# Editing a helical minibinder against an SCP2 domain

A phenylalanine near the C-terminus is the landmark of this site on an SCP2 domain-containing protein from Actinomycetes. Leucines and basic side chains follow it along the chain, while an earlier segment supplies an acidic patch.

Target sequence: MASLEQCRAAAEQLAARLRGDPATDKEPPDPDLIAAARVDRTLSCRLTDLGGFLSARLRDGALENITARAGEPPNPRADIRLAMTGDDLLRLADGSLALAAAMASGRVRVNASFKDLLRLRTLL

Starting binder, 67 residues: MRRMEEILSNLSDEDMELVLEDAEAMYKEFVKHLEESGGEDEELIALYRAYVKIVRRLYRRWRRRRN

Structure prediction before any mutation:
């Protein structure tokens, strides 16, 4: 069973993967992927087996300001609201679970606009 | 398991079937939302195109492992 700190660290790992290689060379960006990355959204992720949640901000394709707290996400509600087990978050972070498959199977539940649902499926 | 290519292409057959079923549902929702916008929502079109590219990449990698 994952811990809140393991989940926070997993979210930092996901954030690092979204940033990609920090080398000076520009990635040759697909214009469609650029469009997917141009958002500024707050996120919350309930960790359904741990009694806690993560908060973060998705901005310019980057996941920022990741925090982990016990209890329920506070008001006002985040723009994108996810729910999953802590173990599934760890699997997303290490790449053994693709977000698209997890959303399709119901392992990861997401409340968001249709455009944001597409963004999540594309970015992660 | 930290090889980049294995991370991105490590879908089970069951997961790939779910992804393809989800893709069909996403296509239907895309058409519905595009019609509601009169066919002119460039952001929606770009997002959907990006999504399809990801699904196609997952499918091609999954097929190669089976061959």
């Amino acid at each position: 069973m994952a811990s809140l700190e393991q989940c926070r660290a997993a979210a930092e790992q996901l954030a690092a993967r979204l940033r990609g290689d920090p080398a000076t060379d520009k990635e040759p960006p697909d214009p469609d992927l650029i469009a997917a990355a141009r958002v500024d959204r707050t996120l919350s992720c309930r960790l359904t087996d741990l009694g806690g949640f993560l908060s973060a901000r998705l901005r310019d394709g980057a996941l920022e300001n990741i925090t982990a707290r016990a209890g329920e996400p506070p008001n006002p509600r985040a723009d994108i609201r996810l729910a999953m087990t802590g173990d599934d978050l760890l699997r997303l972070a290490d790449g053994s679970l693709a977000l698209a498959a997890a959303m399709a199977s119901g392992r990861v539940r997401v409340n968001a606009s249709f455009k944001d649902l597409l963004r999540l499926r594309t970015l992660l | 398991m930290r090889r980049m290519e294995e991370i991105l292409s490590n879908l089970s057959d069951e997961d790939m079937e779910l992804v393809l079923e989800d893709a069909e549902a996403m296509y239907k929702e895309f058409v519905k939302h595009l019609e509601e916008s009169g066919g002119e929502d460039e952001e929606l079109i770009a997002l959907y195109r990006a999504y399809v590219k990801i699904v196609r990449r997952l499918y091609r990698r999954w097929r190669r492992r089976r061959n």

The binder's first helix runs across target A101 and F114, and its second reaches from target K115 and L118 to D30 and D32. Each trial edits the baseline, the best design so far. All structures are predicted, and each outcome comes from comparing computed interfaces, not from measurement.

## Trial 1: E29R/D41G

E29R/D41G leaves predicted affinity about level and is not kept. Position 29 in the first helix lies against target F114 with either charge. Glycine removes the connecting loop's salt bridge to target K115, while binder L8 and I54 pick up target L124, which may compensate.

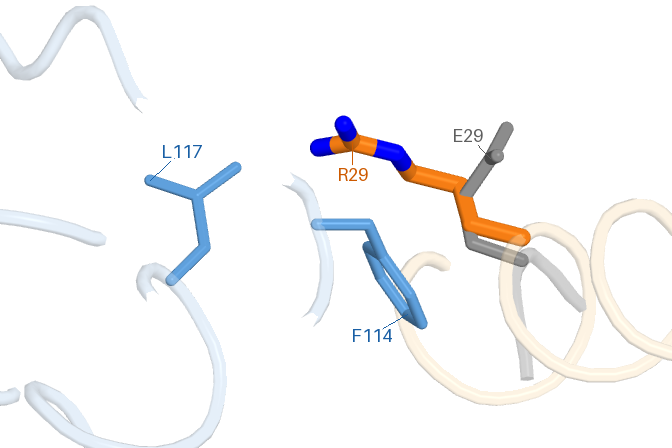
E29R beside target F114 and L117, with the old side chain gray, the new one orange and target residues blue. Only one of the repeated predictions is pictured each time, with dashes for its possible hydrogen bonds; the text counts only contacts that most of the models share.

## Trial 2: L18M/L44K

With L18M/L44K, predicted affinity falls steeply. In the baseline, binder L18 meets target S105 and binder L44 sits against target F114 and K115; the variant cannot be placed reliably. A lysine facing an aromatic ring and another lysine is the likelier culprit, though the edits are not separated.

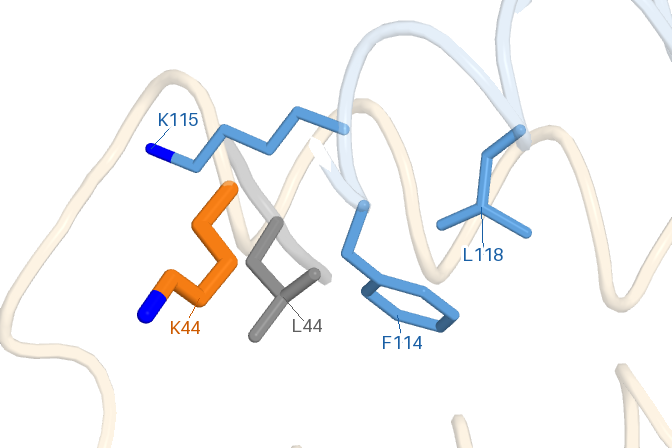
L44K, overlaid on the baseline pose, with target F114, K115 and L118.

## Trial 3: R49V/K53R

R49V/K53R is predicted to destabilize the complex. On the second helix, R49 pairs with target D32, and K53 with target D30 and D32. Neither replacement holds a steady contact, and binder A50 also leaves D32, so this stretch appears to release the acidic patch.

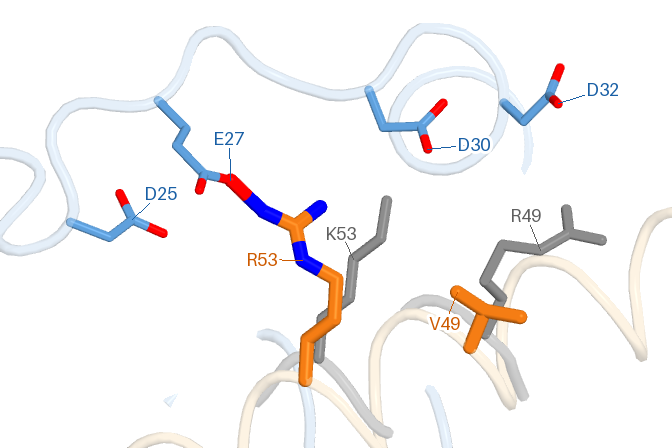
R49V/K53R with target D25, E27, D30 and D32.

## Trial 4: L44Y/K53Y

Predicted affinity falls with L44Y/K53Y. Binder Y44 adds target L118, and Y53 hydrogen-bonds to target E27 while lying against D30 and L33. However, the lysine's salt bridges vanish, the binder shifts, and its M26 and E29 leave target F114. The new contacts apparently do not repay those losses.

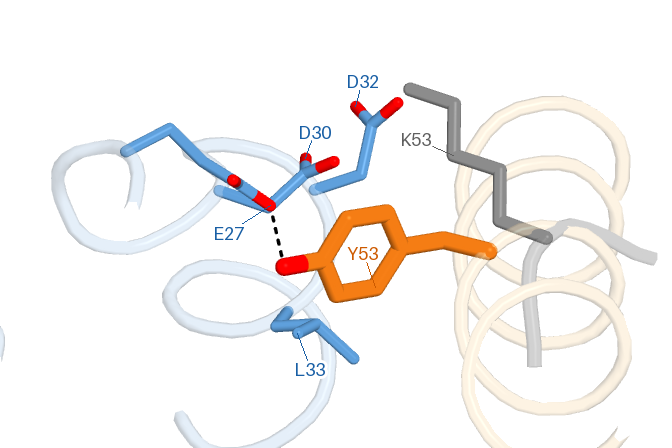
K53Y with target E27, D30, D32 and L33.

## Trial 5: H33L/Y51W

H33L/Y51W lowers predicted affinity. Binder position 33 still touches target F114, and W51 keeps the tyrosine's partners, target L118 and R121, while adding A100 and T122. The contacts do not explain the decline.

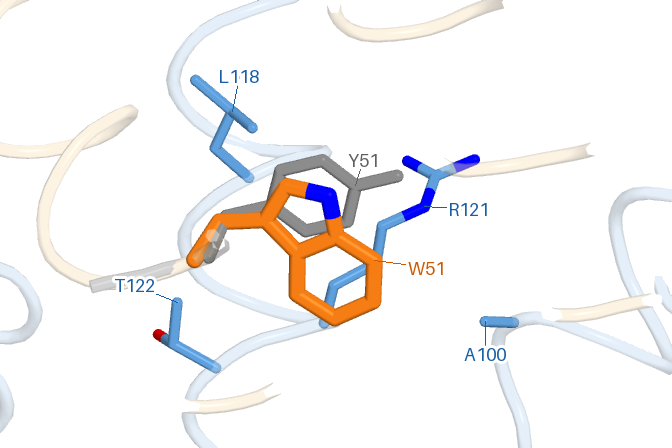
Y51W with target A100, L118, R121 and T122.

## Trial 6: L11Y/L44F

L11Y/L44F is predicted to destabilize the complex severely. Y11, in the binder's N-terminal loop, settles on target A98, and F44 adds target L118. Yet binder F30 and H33 both lose target F114, suggesting that a ring at 44 disturbs the packing around that phenylalanine.

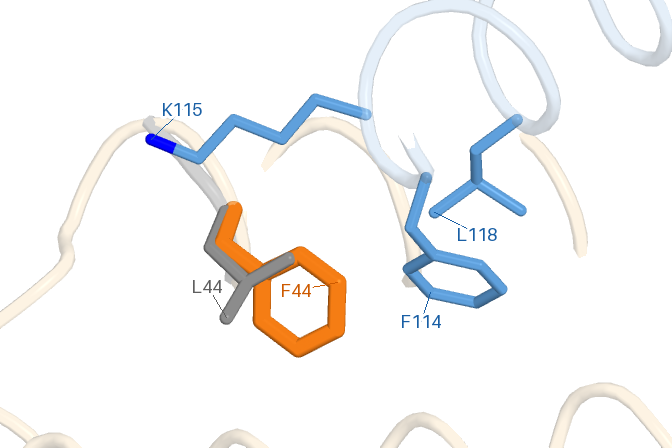
L44F with target F114, K115 and L118.

## Trial 7: I7V/Y48N

Predicted affinity rises with I7V/Y48N, and both edits enter the baseline. In the N-terminal loop, V7 rests on target R17, which isoleucine only grazes. N48 gives up most of the tyrosine's contact with target L118, while nearby binder A50 gains target T122. Smaller side chains may let the binder seat better, but neither edit can be credited alone.

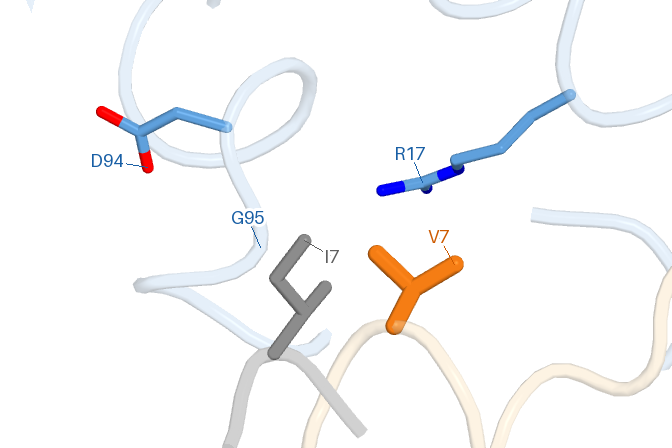
I7V with target R17, D94 and G95.

## Trial 8: R3S/E29M

R3S/E29M brings predicted affinity down. Binder position 3 has no stable partner before or after, and M29 stays on target F114. The losses lie elsewhere, as binder V7 leaves target R17 and binder L8 leaves target A98, perhaps because the loop rearranges.

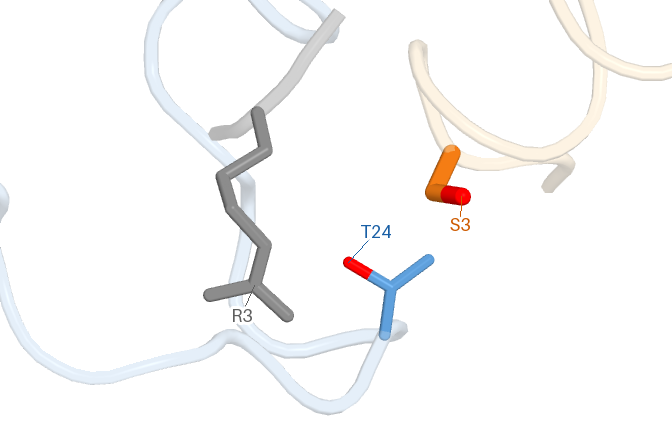
R3S near target T24, with the old binder overlaid on the new pose.

## Trial 9: E21L/K53R

E21L/K53R is predicted to stabilize the complex and is carried forward. Position 21 in the first helix stays off the target, and R53 preserves the bridges to target D30 and D32. Elsewhere, binder M1 gains a backbone hydrogen bond to target D25, and binder D22 and M26 add packing with target R121 and L117, respectively. The benefit may therefore be indirect. Since arginine is accepted here, R49V becomes the stronger suspect in trial 3.

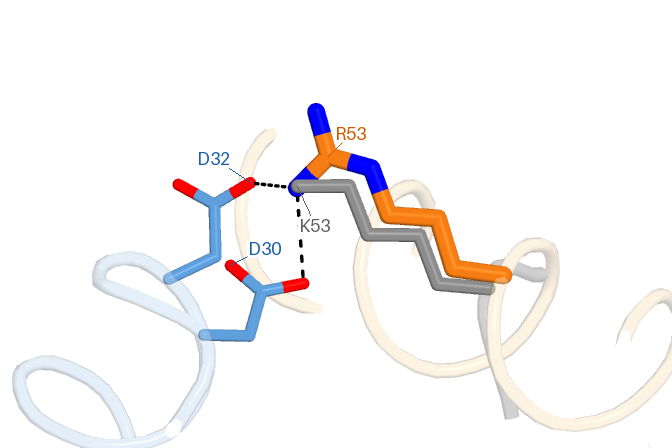
K53R with target D30 and D32.

## Trial 10: A25R/V31I

Predicted affinity falls sharply with A25R/V31I. Neither first-helix position has a lasting target contact in the baseline, and the variant has no dependable pose, so contacts offer no explanation. Added bulk might disturb the binder's own fold.

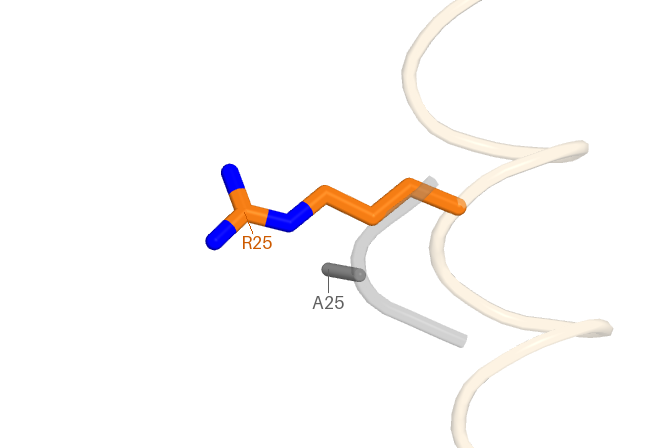
A25R, overlaid on the baseline pose, with no target residue near enough to draw.

## Trial 11: M4F/L47G

M4F/L47G causes a large fall in predicted affinity. Binder M4 ordinarily touches target L124, and binder L47 nestles among target A36, K115, L118 and R119; the variant's placement is uncertain. Glycine would both empty that niche and weaken the second helix, although F4 may contribute.

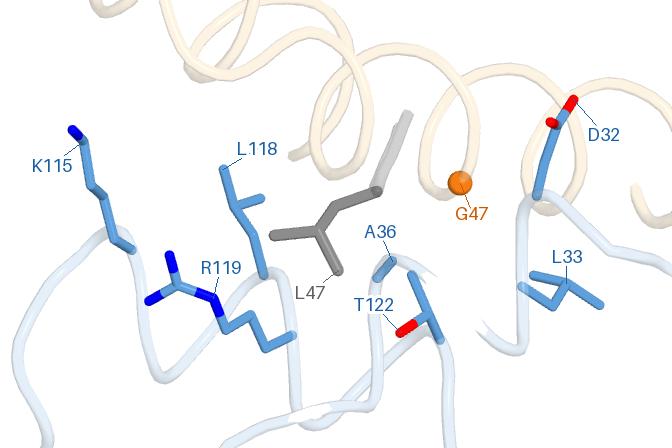
L47G with target D32, L33, A36, K115, L118, R119 and T122.

## Trial 12: R3F/E42R

R3F/E42R is predicted to destabilize the complex greatly. In the current baseline, binder R3 forms a salt bridge with target E27. Phenylalanine goes to target R17 instead, and binder M1 loses target L18, D25 and L123. Position 42 has no steady partner either way, which points toward the displaced N-terminus.

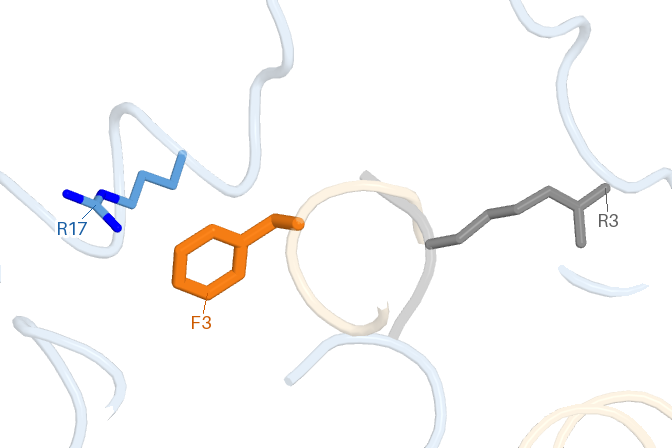
R3F with target R17, the old binder overlaid on the new pose.

## Trial 13: R3F/A25R

With R3F/A25R, predicted affinity falls far below the baseline. Binder F3 trades the bridge to target E27 for packing on target L14, R17 and L124, and M1 loses the same anchors as before. Binder R25 also puts positive charge near target R121, a likely repulsion that could apply to trial 10 too.

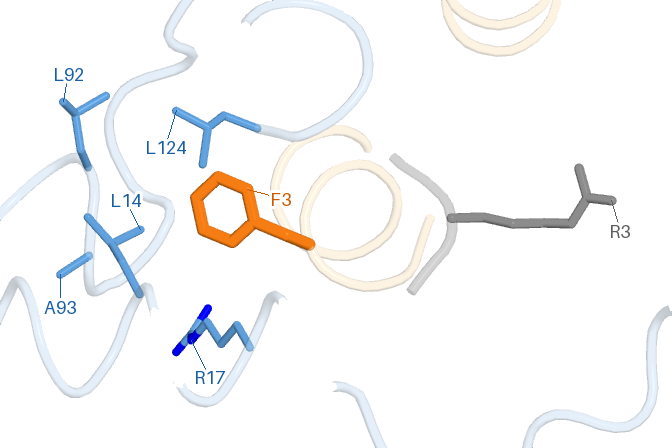
R3F with target L14, R17, L92, A93 and L124, the old binder overlaid on the new pose.

## Trial 14: M26D/Y51M

M26D/Y51M is predicted to be strongly destabilizing. In the baseline, M26 lies among target F114, L117, L118 and R121, and Y51 covers target A100, L118 and R121. No convincing arrangement emerges for the variant. Burying a carboxylate in this largely nonpolar patch is probably costly, and losing the ring may compound it.

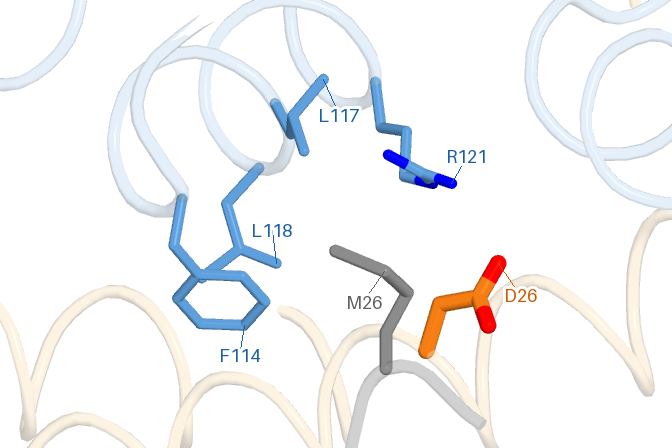
M26D, overlaid on the baseline pose, with target F114, L117, L118 and R121.

## Trial 15: E6Y/R53I

Predicted affinity falls with E6Y/R53I. Loop position 6 remains unengaged, while I53 only brushes target D30 and D32 and cannot pair with their charges. Those lost bridges are the simplest explanation, though binder M1 also slips from target L18 and D25.

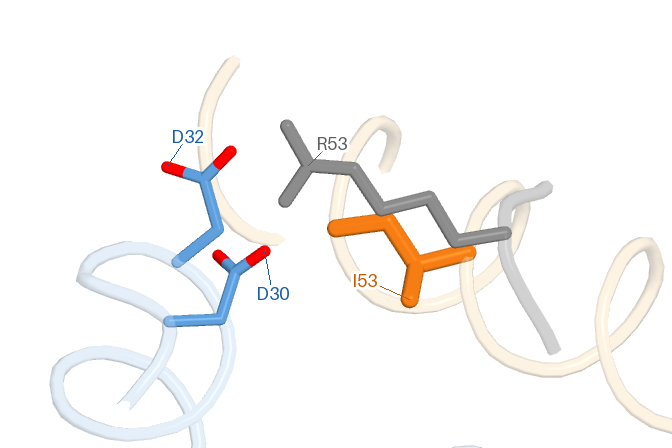
R53I with target D30 and D32.

## Trial 16: D41E/L44Y

D41E/L44Y sends predicted affinity down steeply. Both original residues engage target K115, with L44 also on target F114, and the variant cannot be positioned with confidence. This fits an aromatic ring being unwelcome at 44, but the longer acid at 41 may share the blame.

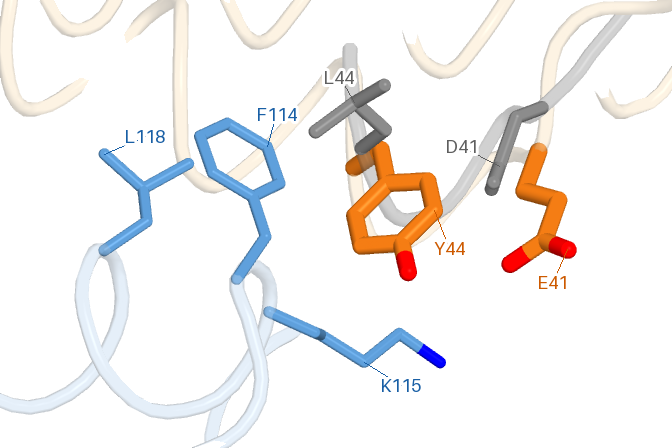
D41E/L44Y with target F114, K115 and L118.

## Trial 17: D41E/L47Y

D41E/L47Y is predicted to destabilize the complex heavily, and its pose is too uncertain to read. Tyrosine may overfill the space binder L47 occupies between target A36 and L118. Because D41E appears here and in trial 16, it cannot be assumed harmless.

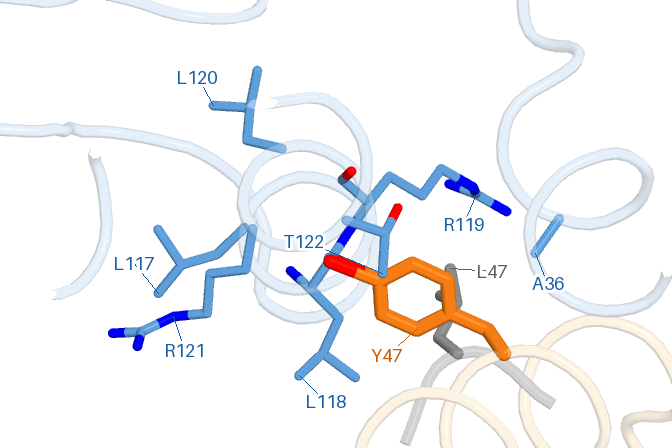
L47Y with target A36 and L117 through T122.

## Trial 18: L11I/R53K

Predicted affinity is essentially unchanged by L11I/R53K, so the baseline stands. Binder I11 loses a marginal touch on target A98, K53 keeps the bridges to target D30 and D32, and binder R57 adds one to D30. Charge seems to matter more at 53 than which basic residue supplies it.

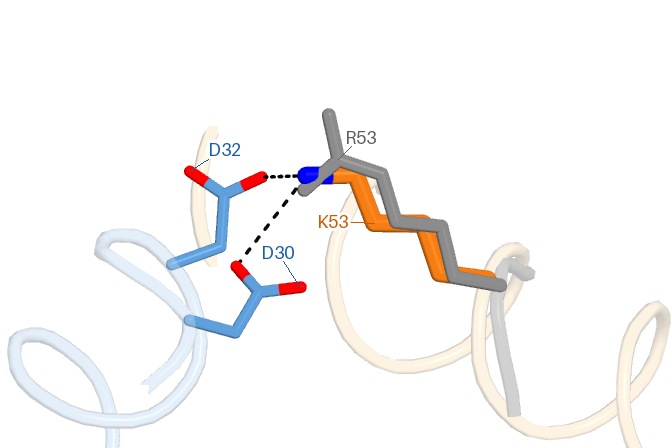
R53K with target D30 and D32.

## The final design: I7V/E21L/Y48N/K53R

The best design comes from trial 9 and includes the edits of trial 7. Its predicted affinity is far above that of the start, and its interface is modelled with confidence.

Final sequence: MRRMEEVLSNLSDEDMELVLLDAEAMYKEFVKHLEESGGEDEELIALNRAYVRIVRRLYRRWRRRRN

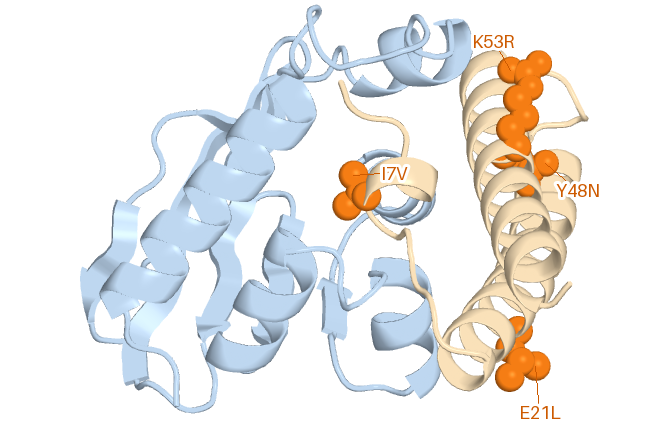
The final complex, with the target pale blue, the binder pale orange and the side chains changed by I7V/E21L/Y48N/K53R as orange spheres.

## What this target wants

Since all edits came in pairs, preferences at single positions are inferences. The predictions favor a fitted hydrophobic center against target F114, L117 and L118, made of binder M26, L44, L47 and Y51, with F30 and H33 alongside. Larger rings at 44 or 51 can add contacts while predicted affinity falls.

Around that center, they favor complementary charge: binder R49 and either arginine or lysine at 53 for target D30 and D32, binder D22 for target R121, and binder E43 for target K115 and R119. They also favor an N-terminal loop with M1 seated and R3 paired with target E27, and the smaller combination of binder V7 and N48.

The predictions argue against charge at binder 26 or 44, aromatics at 3 or 44, glycine or tyrosine at 47, arginine at 25, and uncharged replacements at 49 or 53.